Design review of a nanobody against Arabidopsis glycosyltransferase family protein 64 C3

The starting design is a nanobody (VHH) that sits against glycosyltransferase family protein 64 C3 from Arabidopsis thaliana, using all three CDR loops and part of its framework. All complexes described here are computer models, and the binding outcomes are predicted from them, not measured.

Target sequence: DPDPCDATNQREFQKLRSDQITVLINGYSEYRIPLLQTIVASYSSSSIVSSILVLWGNPSTPDQLLDQLYQNLTQYSPGSASISLIQQSSSSLNARFLPRSSVDTRAVLICDDDVEIDQRSLEFAFSVWKSNPDRLVGTFVRSHGFDLQGKEWIYTVHPDKYSIVLTKFMMMKQDYLFEYSCKGGVEMEEMRMIVDQMRNCEDILMNFVAADRLRAGPIMVGAERVRDWGDARNEEVEERVRDVGLSSRRVEHRKRRGNCIREFHRVMGKMPLMYSYGKVVNSVGEQGLCRKAGKLVFCDRD

Starting nanobody: QVQLQESGGGLVQPGGSLRLSCAASGFTFSDYWMSWVRQAPGEGREWVSDISGSGGYTYYADSVKGRFTIARDNVKNTLYLLMDSLKSDDTAVYYCARETYYDSSGEGYFDYWGQGTQVTVSS

Modelled complex:
């Protein structure tokens, strides 16, 4: 695209497709290409996916390998979704959120190259998003918190609330691409530079953007089948995928992301993240247990 | 092609010091966080330290904090690990590793590794 921040290229919401989504999926590791191909094929088979943009962020990847990747992506993906492979002009994580003229849907799904989700759960997440189009909707969540002893903001997990949706699966209004990349003046420029310095935290910054705009937290949705191939604790990750995490580094990662939260708070002068409570699930479950005719049964069932 | 080559390992007595080096080529070195990771005999790989592309941010595992210093020279495309007050527990192969550009799961990934350099701390 020529100038992604040229406001004359923004489409009116009413002219964008309401029945489908555009998937924006990052790729980086040559060793993950077989997994990426599987994930793209899975998304392409869904009737709600209009197009898939594979955003390739590793500038060290030979052109020949990228040509083969594109051929494989189109061969493995028999559905009607259009598939594009876009070699990013820089290694900046901010580039995953650039507005793109090829996005013709109201919703975008931001995702990573290491998470599989089943089609029913994808469709359910879209249903939840359609009822809440201004909210970030996702399956993986984390929290900010305030450490009273250290008197500082931290990145953490709470058992009963969350404030951050991860780019492992983040469905959002396509307008947020423009908000993130093109608006907010010098404050957003500085925060995007922090993402570049940390090579991390673009997802946290998007959560700041959405929360600040809406004064509301994100929505967590349940999924029936989720496979997180990038989590080293997941024993089914094949050694051929070589790009697996080290569990001994997990503390550093949390500290780095906490530092991002503190830096974003410093630049904005406020903490826009808001907590959400509860998870939306694709089920009407039985409520409690009752004793009926001497048997212990669900109260809303016979 | 991305290449990482470690050097500077060796045999040293407890309390001694070593400086490890890792020469990098095939990529824009200053754009990437770099790590040192070690593997003791019969053990899994253990992350030791990392440093931001500019050098402005550094982190250390608790086991080495205060004794090891990570540094980088972006003109020479070289990563360093200065190891002081070495202990027998520091005996390991030390690897230089390049961080991939994202990880939202709380565990870091490394897309390229050096072949390692042996550090042995024994009396």
């Amino acid at each position: 695209d020529p100038d992604p921040c040229d406001a004359t290229n923004q489409r009116e919401f009413q002219k964008l497709r309401s029945d489908q989504i555009t998937v924006l999926i990052n790729g980086y590791s040559e060793y993950r290409i077989p997994l990426l191909q599987t994930i793209v094929a899975s998304y392409s088979s869904s009737s709600i996916v209009s197009s898939i943009l594979v955003l390739w962020g590793n500038p060290s990847t030979p052109d020949q390998l990228l040509d083969q990747l594109y051929q494989n992506l189109t061969q493995y993906s028999p559905g009607s979704a259009s598939i594009s492979l876009i070699q990013q002009s820089s290694s900046s994580l901010n580039a995953r959120f650039l507005p793109r003229s090829s996005v013709d849907t109201r919703a975008v799904l931001i995702c990573d190259d290491d998470v599989e989700i089943d089609q029913r759960s994808l469709e359910f997440a879209f249903s939840v998003w359609k009822s809440n189009p201004d909210r970030l909707v996702g399956t993986f969540v984390r929290s900010h918190g305030f450490d009273l002893q250290g008197k500082e903001w931290i990145y953490t997990v709470h058992p009963d609330k969350y404030s951050i949706v991860l780019t492992k699966f983040m469905m959002m209004k396509q307008d947020y691409l423009f908000e993130y990349s093109c608006k907010g003046g010098v404050e957003m420029e500085e925060m995007r530079m922090i993402v570049d310095q940390m090579r991390n935290c673009e997802d946290i910054l998007m959560n700041f953007v959405a929360a600040d705009r809406l004064r509301a937290g994100p929505i967590m949705v349940g999924a029936e089948r989720v496979r997180d191939w990038g989590d080293a604790r997941n024993e089914e990750v094949e050694e051929r995928v070589r790009d697996v995490g080290l569990s001994s580094r997990r503390v550093e990662h949390r500290k780095r992301r906490g530092n991002c939260i503190r830096e974003f708070h410093r630049v904005m002068g406020k903490m826009p993240l808001m907590y959400s409570y509860g998870k939306v699930v694709n089920s009407v479950g039985e409520q409690g247990l009752c004793r009926k005719a001497g048997k212990l049964v669900f109260c809303d069932r016979d | 092609q991305v290449q990482l080559q470690e050097s500077g390992g060796g045999l040293v007595q407890p309390g001694g010091s070593l400086r490890l080096s890792c020469a990098a080529s095939g990529f824009t070195f200053s754009d990437y966080w770099m790590s040192w990771v070690r593997q003791a005999p019969g053990e899994g790989r253990e992350w030791v330290s990392d440093i931001s592309g500019s050098g402005g941010y550094t982190y250390y595992a608790d086991s080495v904090k205060g004794r090891f210093t990570i540094a980088r020279d972006n003109v020479k495309n070289t990563l360093y690990l200065l190891m002081d007050s070495l202990k027998s527990d520091d005996t390991a192969v030390y690897y230089c590793a390049r961080e991939t550009y994202y990880d939202s799961s709380g565990e870091g990934y490394f897309d390229y590794w050096g072949q390692g350099t042996q550090v042995t701390v024994s009396s």

Numbering is sequential along each chain and follows no antibody scheme. In CDR1, binder W33 lies against target M198, R199 and R256, while binder D50 and E99 form salt bridges with target R249 and R256. CDR3 stretches from target Y28 and L93, past the acidic D112 and D113, to R233 and R250. Each variant is made from the baseline, meaning the best design so far, and is compared with it.

The first variant combines S35A in CDR1 with T100L in CDR3. Binder S35 has no lasting contact with the target, and T100 only grazes target Y28. By the score, the pair is inferior to the baseline. L100 rests on Y28 and A35 makes no contact, while binder D103 loses its backbone hydrogen bond to target H253. This comparison alone cannot assign the loss to either substitution.

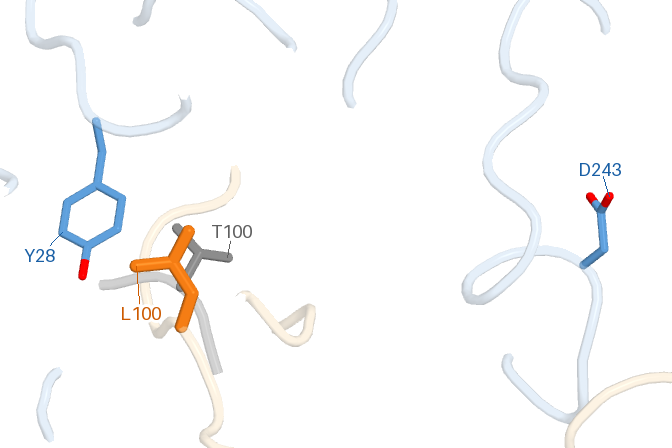
T100L near target Y28 and D243, with the old side chain in gray, the new one in orange and target residues in blue. Each close-up shows one of several predicted models, with close polar atoms joined by dashes; a bond that most other predictions lack is treated as absent in the text.

The next variant pairs T100L, beside target Y28, with E107Q. Binder E107 forms salt bridges with target R233 and R250 but also lies near the like charge of D231. The score puts this variant about level with the baseline, which stays. The pose shifts, Q107 makes only glancing contacts, and binder Y59 and Y102 gain hydrogen bonds to target N259 and E252, respectively. These bonds and the relief of repulsion may offset the lost salt bridges.

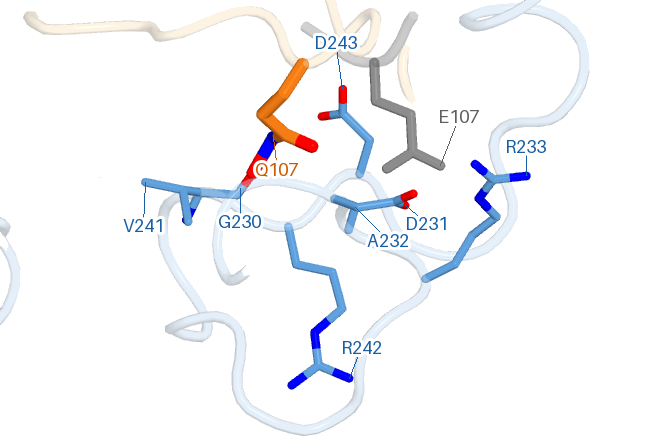
E107Q with target D231, A232, R233 and D243 among the surrounding residues.

T100L is then made alone, replacing the threonine that brushes target Y28. The score is essentially unchanged, and the threonine is kept. L100 packs against Y28 and its backbone bonds to target R199, but binder Y32 and R98 lose their hydrogen bonds to Y28, apparently an even trade. This suggests that S35A contributes to the first variant's loss, though no direct contact explains how.

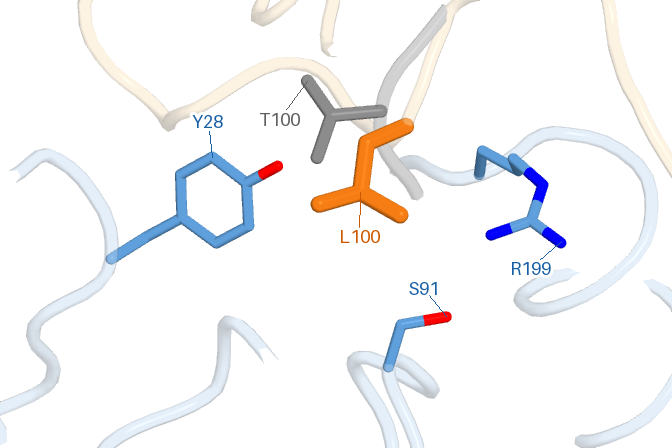
T100L beside target Y28, S91 and R199, with the old binder laid onto the new pose.

W33L replaces the CDR1 tryptophan that covers target M198, R199 and R256 and hydrogen-bonds to the backbone of Q197 and M198. This variant is far inferior by the score. L33 only skims that surface, the hydrogen bonds disappear and the nanobody shifts. The site probably depends on the broad indole ring and its NH donor, neither of which leucine offers.

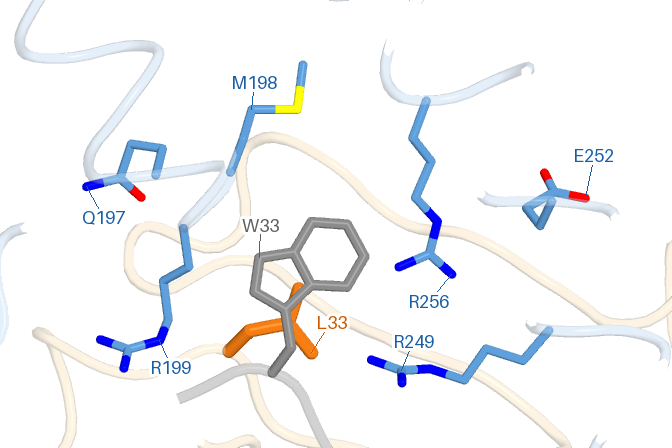
W33L facing target Q197, M198, R199 and R256.

T100G removes the CDR3 side chain that lightly touches target Y28. It proves superior by the score and becomes the baseline. G100 has only faint contact with target Y28 and R199. Elsewhere, binder Y59 gains a hydrogen bond to target N259 and binder R98 one to target S60, while binder D31, Y32 and D103 lose hydrogen bonds. The contacts do not clearly explain the gain; glycine may let the loop adopt a more suitable backbone shape.

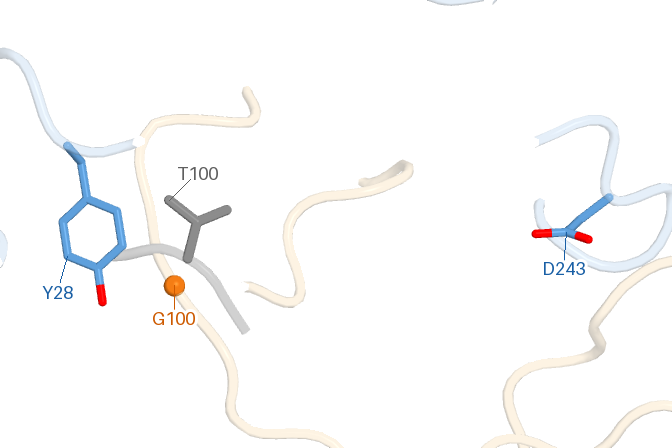
T100G with target Y28 and D243.

On this baseline, G100L and G108A give side chains to two CDR3 glycines. G100 grazes target Y28 and R199, and G108 now has no steady partner. The score rates the result inferior. In a shifted pose, A108 meets target R249 and L100 hardly reaches R199, while binder Y101 leaves target L93 and binder D111 loses its hydrogen bond to Y28. Reduced loop freedom at either position could be responsible.

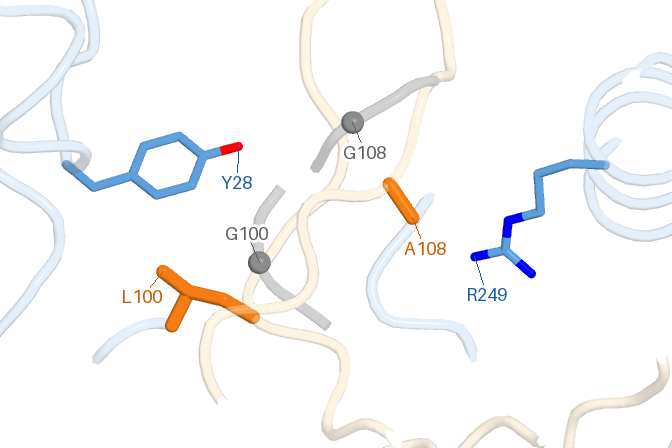
G100L and G108A with target Y28 and R249.

G100L is next combined with S105R, which replaces a CDR3 serine resting on target D231. This variant is also inferior by the score. L100 lies against target Y28, and R105 forms a salt bridge with target D114 but comes close to the positive R32. Binder D111 loses its hold on Y28. Repulsion may cancel the value of the new bridge, although losing G100 could account for the result by itself.

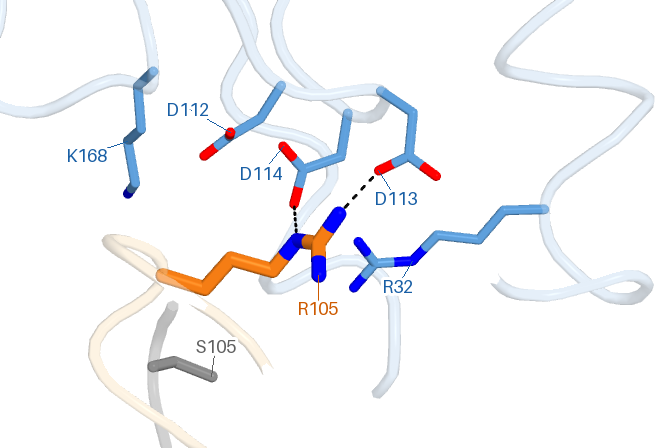
S105R among target R32, D112, D113, D114 and K168, with the old binder overlaid on the new pose.

Another variant joins G100L to G108P, again replacing glycines with little or no target contact. It comes out inferior by the score, so both glycines stay. L100 contacts target Y28, N58 and R199, and P108 sits on target R249, but binder E107 loses its salt bridge to target R250. These three double substitutions share G100L, which makes it a plausible common cause, though none isolates it.

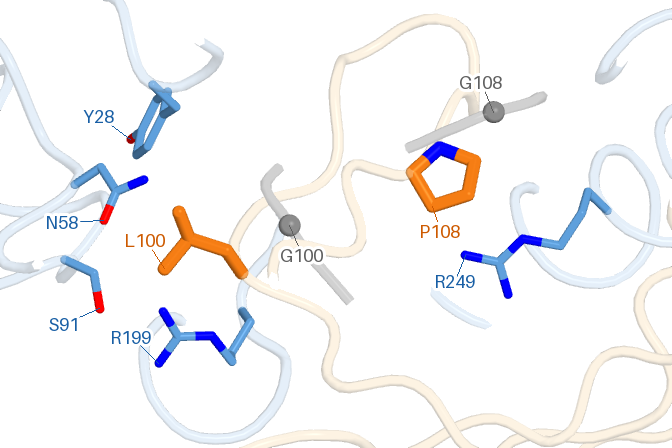
G100L and G108P with target Y28, N58, R199 and R249.

Y59F in CDR2 and S104G in CDR3 each remove a hydroxyl. Binder Y59 lies along target E252, K255 and R256 and hydrogen-bonds to N259, while S104 touches target K168. By the score the variant is superior, and both substitutions join T100G in the baseline. The pose shifts, leaving F59 against K255, R256 and N259 and G104 without a steady contact. Binder Y57 gains packing with target Q197 and E263. The benefit may come from this reseating, but the share of each substitution is unknown.

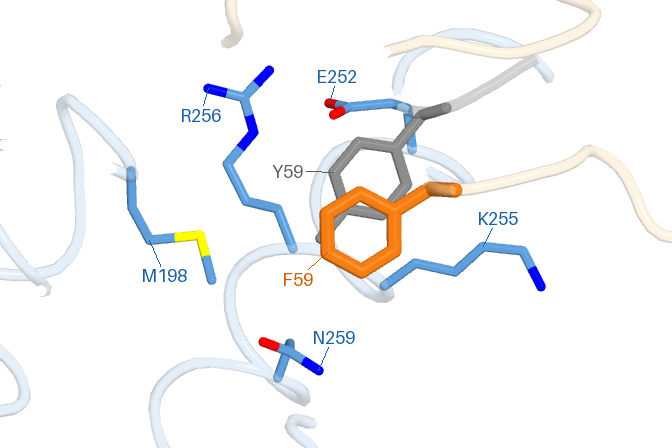
Y59F alongside target E252, K255, R256 and N259.

S105D puts a negative charge where the binder's serine now brushes target D112, D114 and K168. The result is far inferior by the score. D105 settles elsewhere, forming a salt bridge with target R142 and hydrogen bonds with Y155 and H253. The nanobody moves, and its framework residues R45 and W47 lose backbone hydrogen bonds to target G245 and S248. The acidic patch probably repels the aspartate, at a cost that its new partners do not repay.

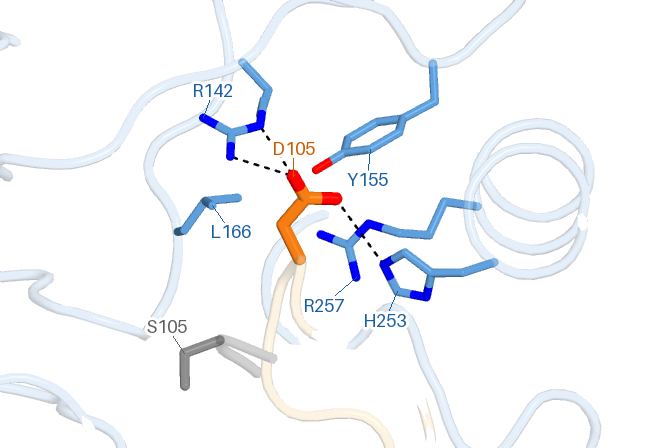
S105D with target R142, Y155, L166 and H253, the old binder superimposed on the new pose.

S52R lengthens a CDR2 residue that only just reaches target Q197. The score marks it as far inferior to the baseline. R52 packs against Q197 but finds no salt bridge, and the pose shifts, again breaking the framework bonds to target G245 and S248. A long, charged side chain may not fit here without displacing the nanobody.

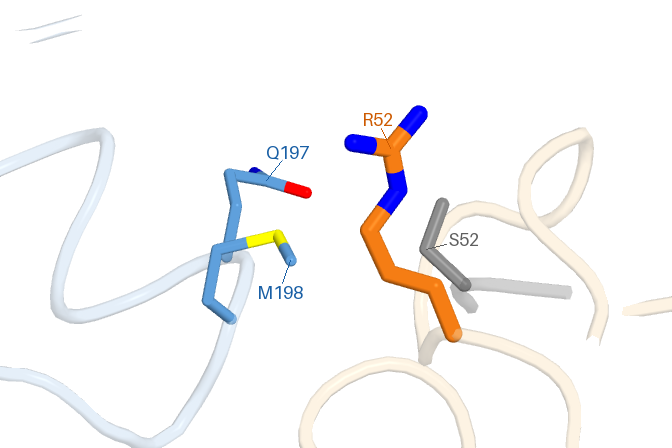
S52R next to target Q197 and M198.

D103G, S105D and Y109W are made together in CDR3. Binder D103 bridges to target R32 while lying near the acidic D113 and D114, S105 skims target D112, D114 and K168, and Y109 rests on target R240. This combination is inferior by a wide margin in the score. G103 makes only light contacts, W109 adds packing with target R32 and G230, and D105 again pairs with target R142. In the shifted pose, binder Y57 leaves target Q197 and E263. S105D is the likeliest cause, given its effect alone.

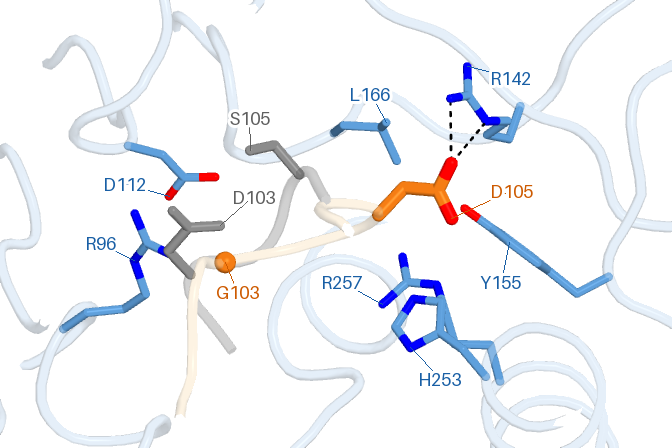
S105D and D103G near target R96, D112, R142 and R257, with the old binder laid over the new pose.

F59Y, G100L and G104T alter the ring lying on target K255, R256 and N259 and two glycines that have no stable contact in this baseline. Together they are far inferior by the score. Y59 recovers its hydrogen bond to N259, L100 grazes target S29 and T104 bonds to target D112. However, the pose changes, and binder D62 loses its salt bridge to target K255. The variant replaces every substitution kept so far, and the added hydrogen bonds seem unable to make up for the altered seating.

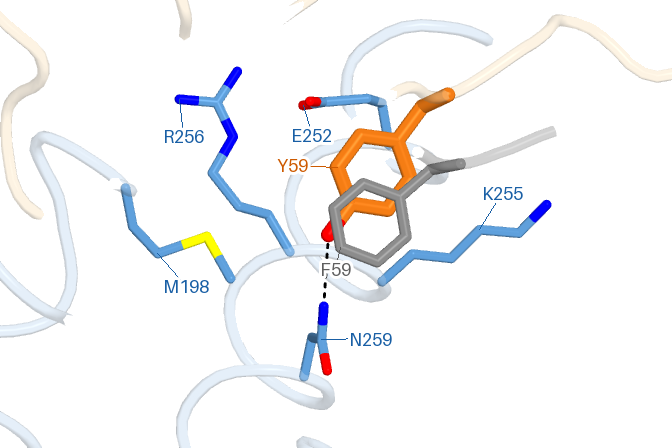
F59Y with target M198, E252, K255, R256 and N259.

Y101F and D103G change the CDR3 tyrosine lying on target Y28 and L93 and the aspartate that pairs with target R32 near D113 and D114. The variant is slightly superior by the score and becomes the baseline. F101 packs against target Y28, S91 and R199, and the G103 backbone hydrogen-bonds to target N26. Removing a charge from acidic surroundings may outweigh the lost salt bridge, but the small gain cannot be credited to either substitution alone.

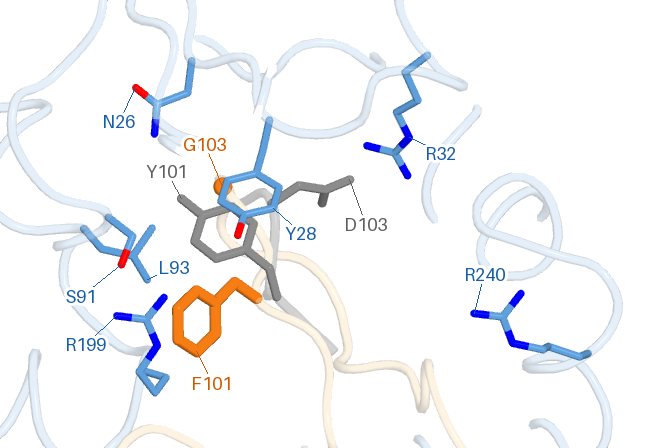
D103G and Y101F with target N26, Y28, R32, S91, L93 and R199.

The best design overall carries Y59F, T100G, Y101F, D103G and S104G. It is far superior to the starting design by the score, and its interface is predicted with confidence.

Final nanobody: QVQLQESGGGLVQPGGSLRLSCAASGFTFSDYWMSWVRQAPGEGREWVSDISGSGGYTFYADSVKGRFTIARDNVKNTLYLLMDSLKSDDTAVYYCAREGFYGGSGEGYFDYWGQGTQVTVSS

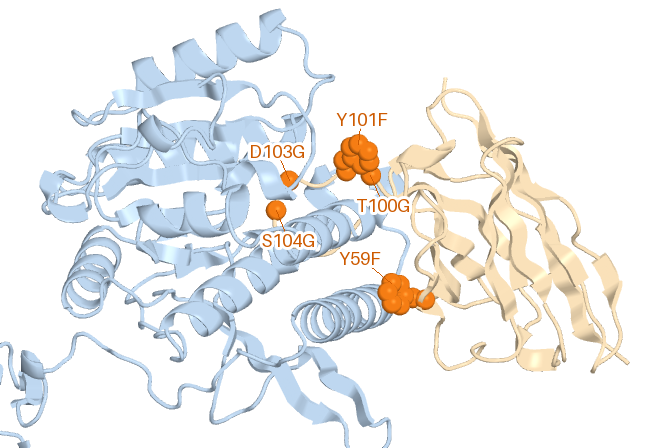
The whole final complex, with the target in pale blue, the binder in pale orange and side chains that differ from the start as orange spheres.

Against this target, the predictions favor a binder that covers the surface around target M198 and R256 with aromatic side chains. Binder W33 has the most direct support, and Y57 and F59 extend that cover. In the final model, acidic binder residues D50 and E99 pair with target R256, and D62 with target K255, while binder V37, F110 and W113 gather around target V244. These charged and hydrophobic contacts are untested by substitution.

In CDR3, the predictions favor an aromatic ring at 101 against target Y28, glycine at 100, and a small neutral serine at 105 that can hydrogen-bond to target D112. Glycines at 103 and 104 also appear suitable, though they are tested only in combination. The changes to avoid are leucine at 33, arginine at 52, aspartate at 105 and, probably, leucine in place of G100. A new salt bridge or hydrogen bond does not by itself improve predicted binding, and it has to be weighed against what the rest of the interface gives up.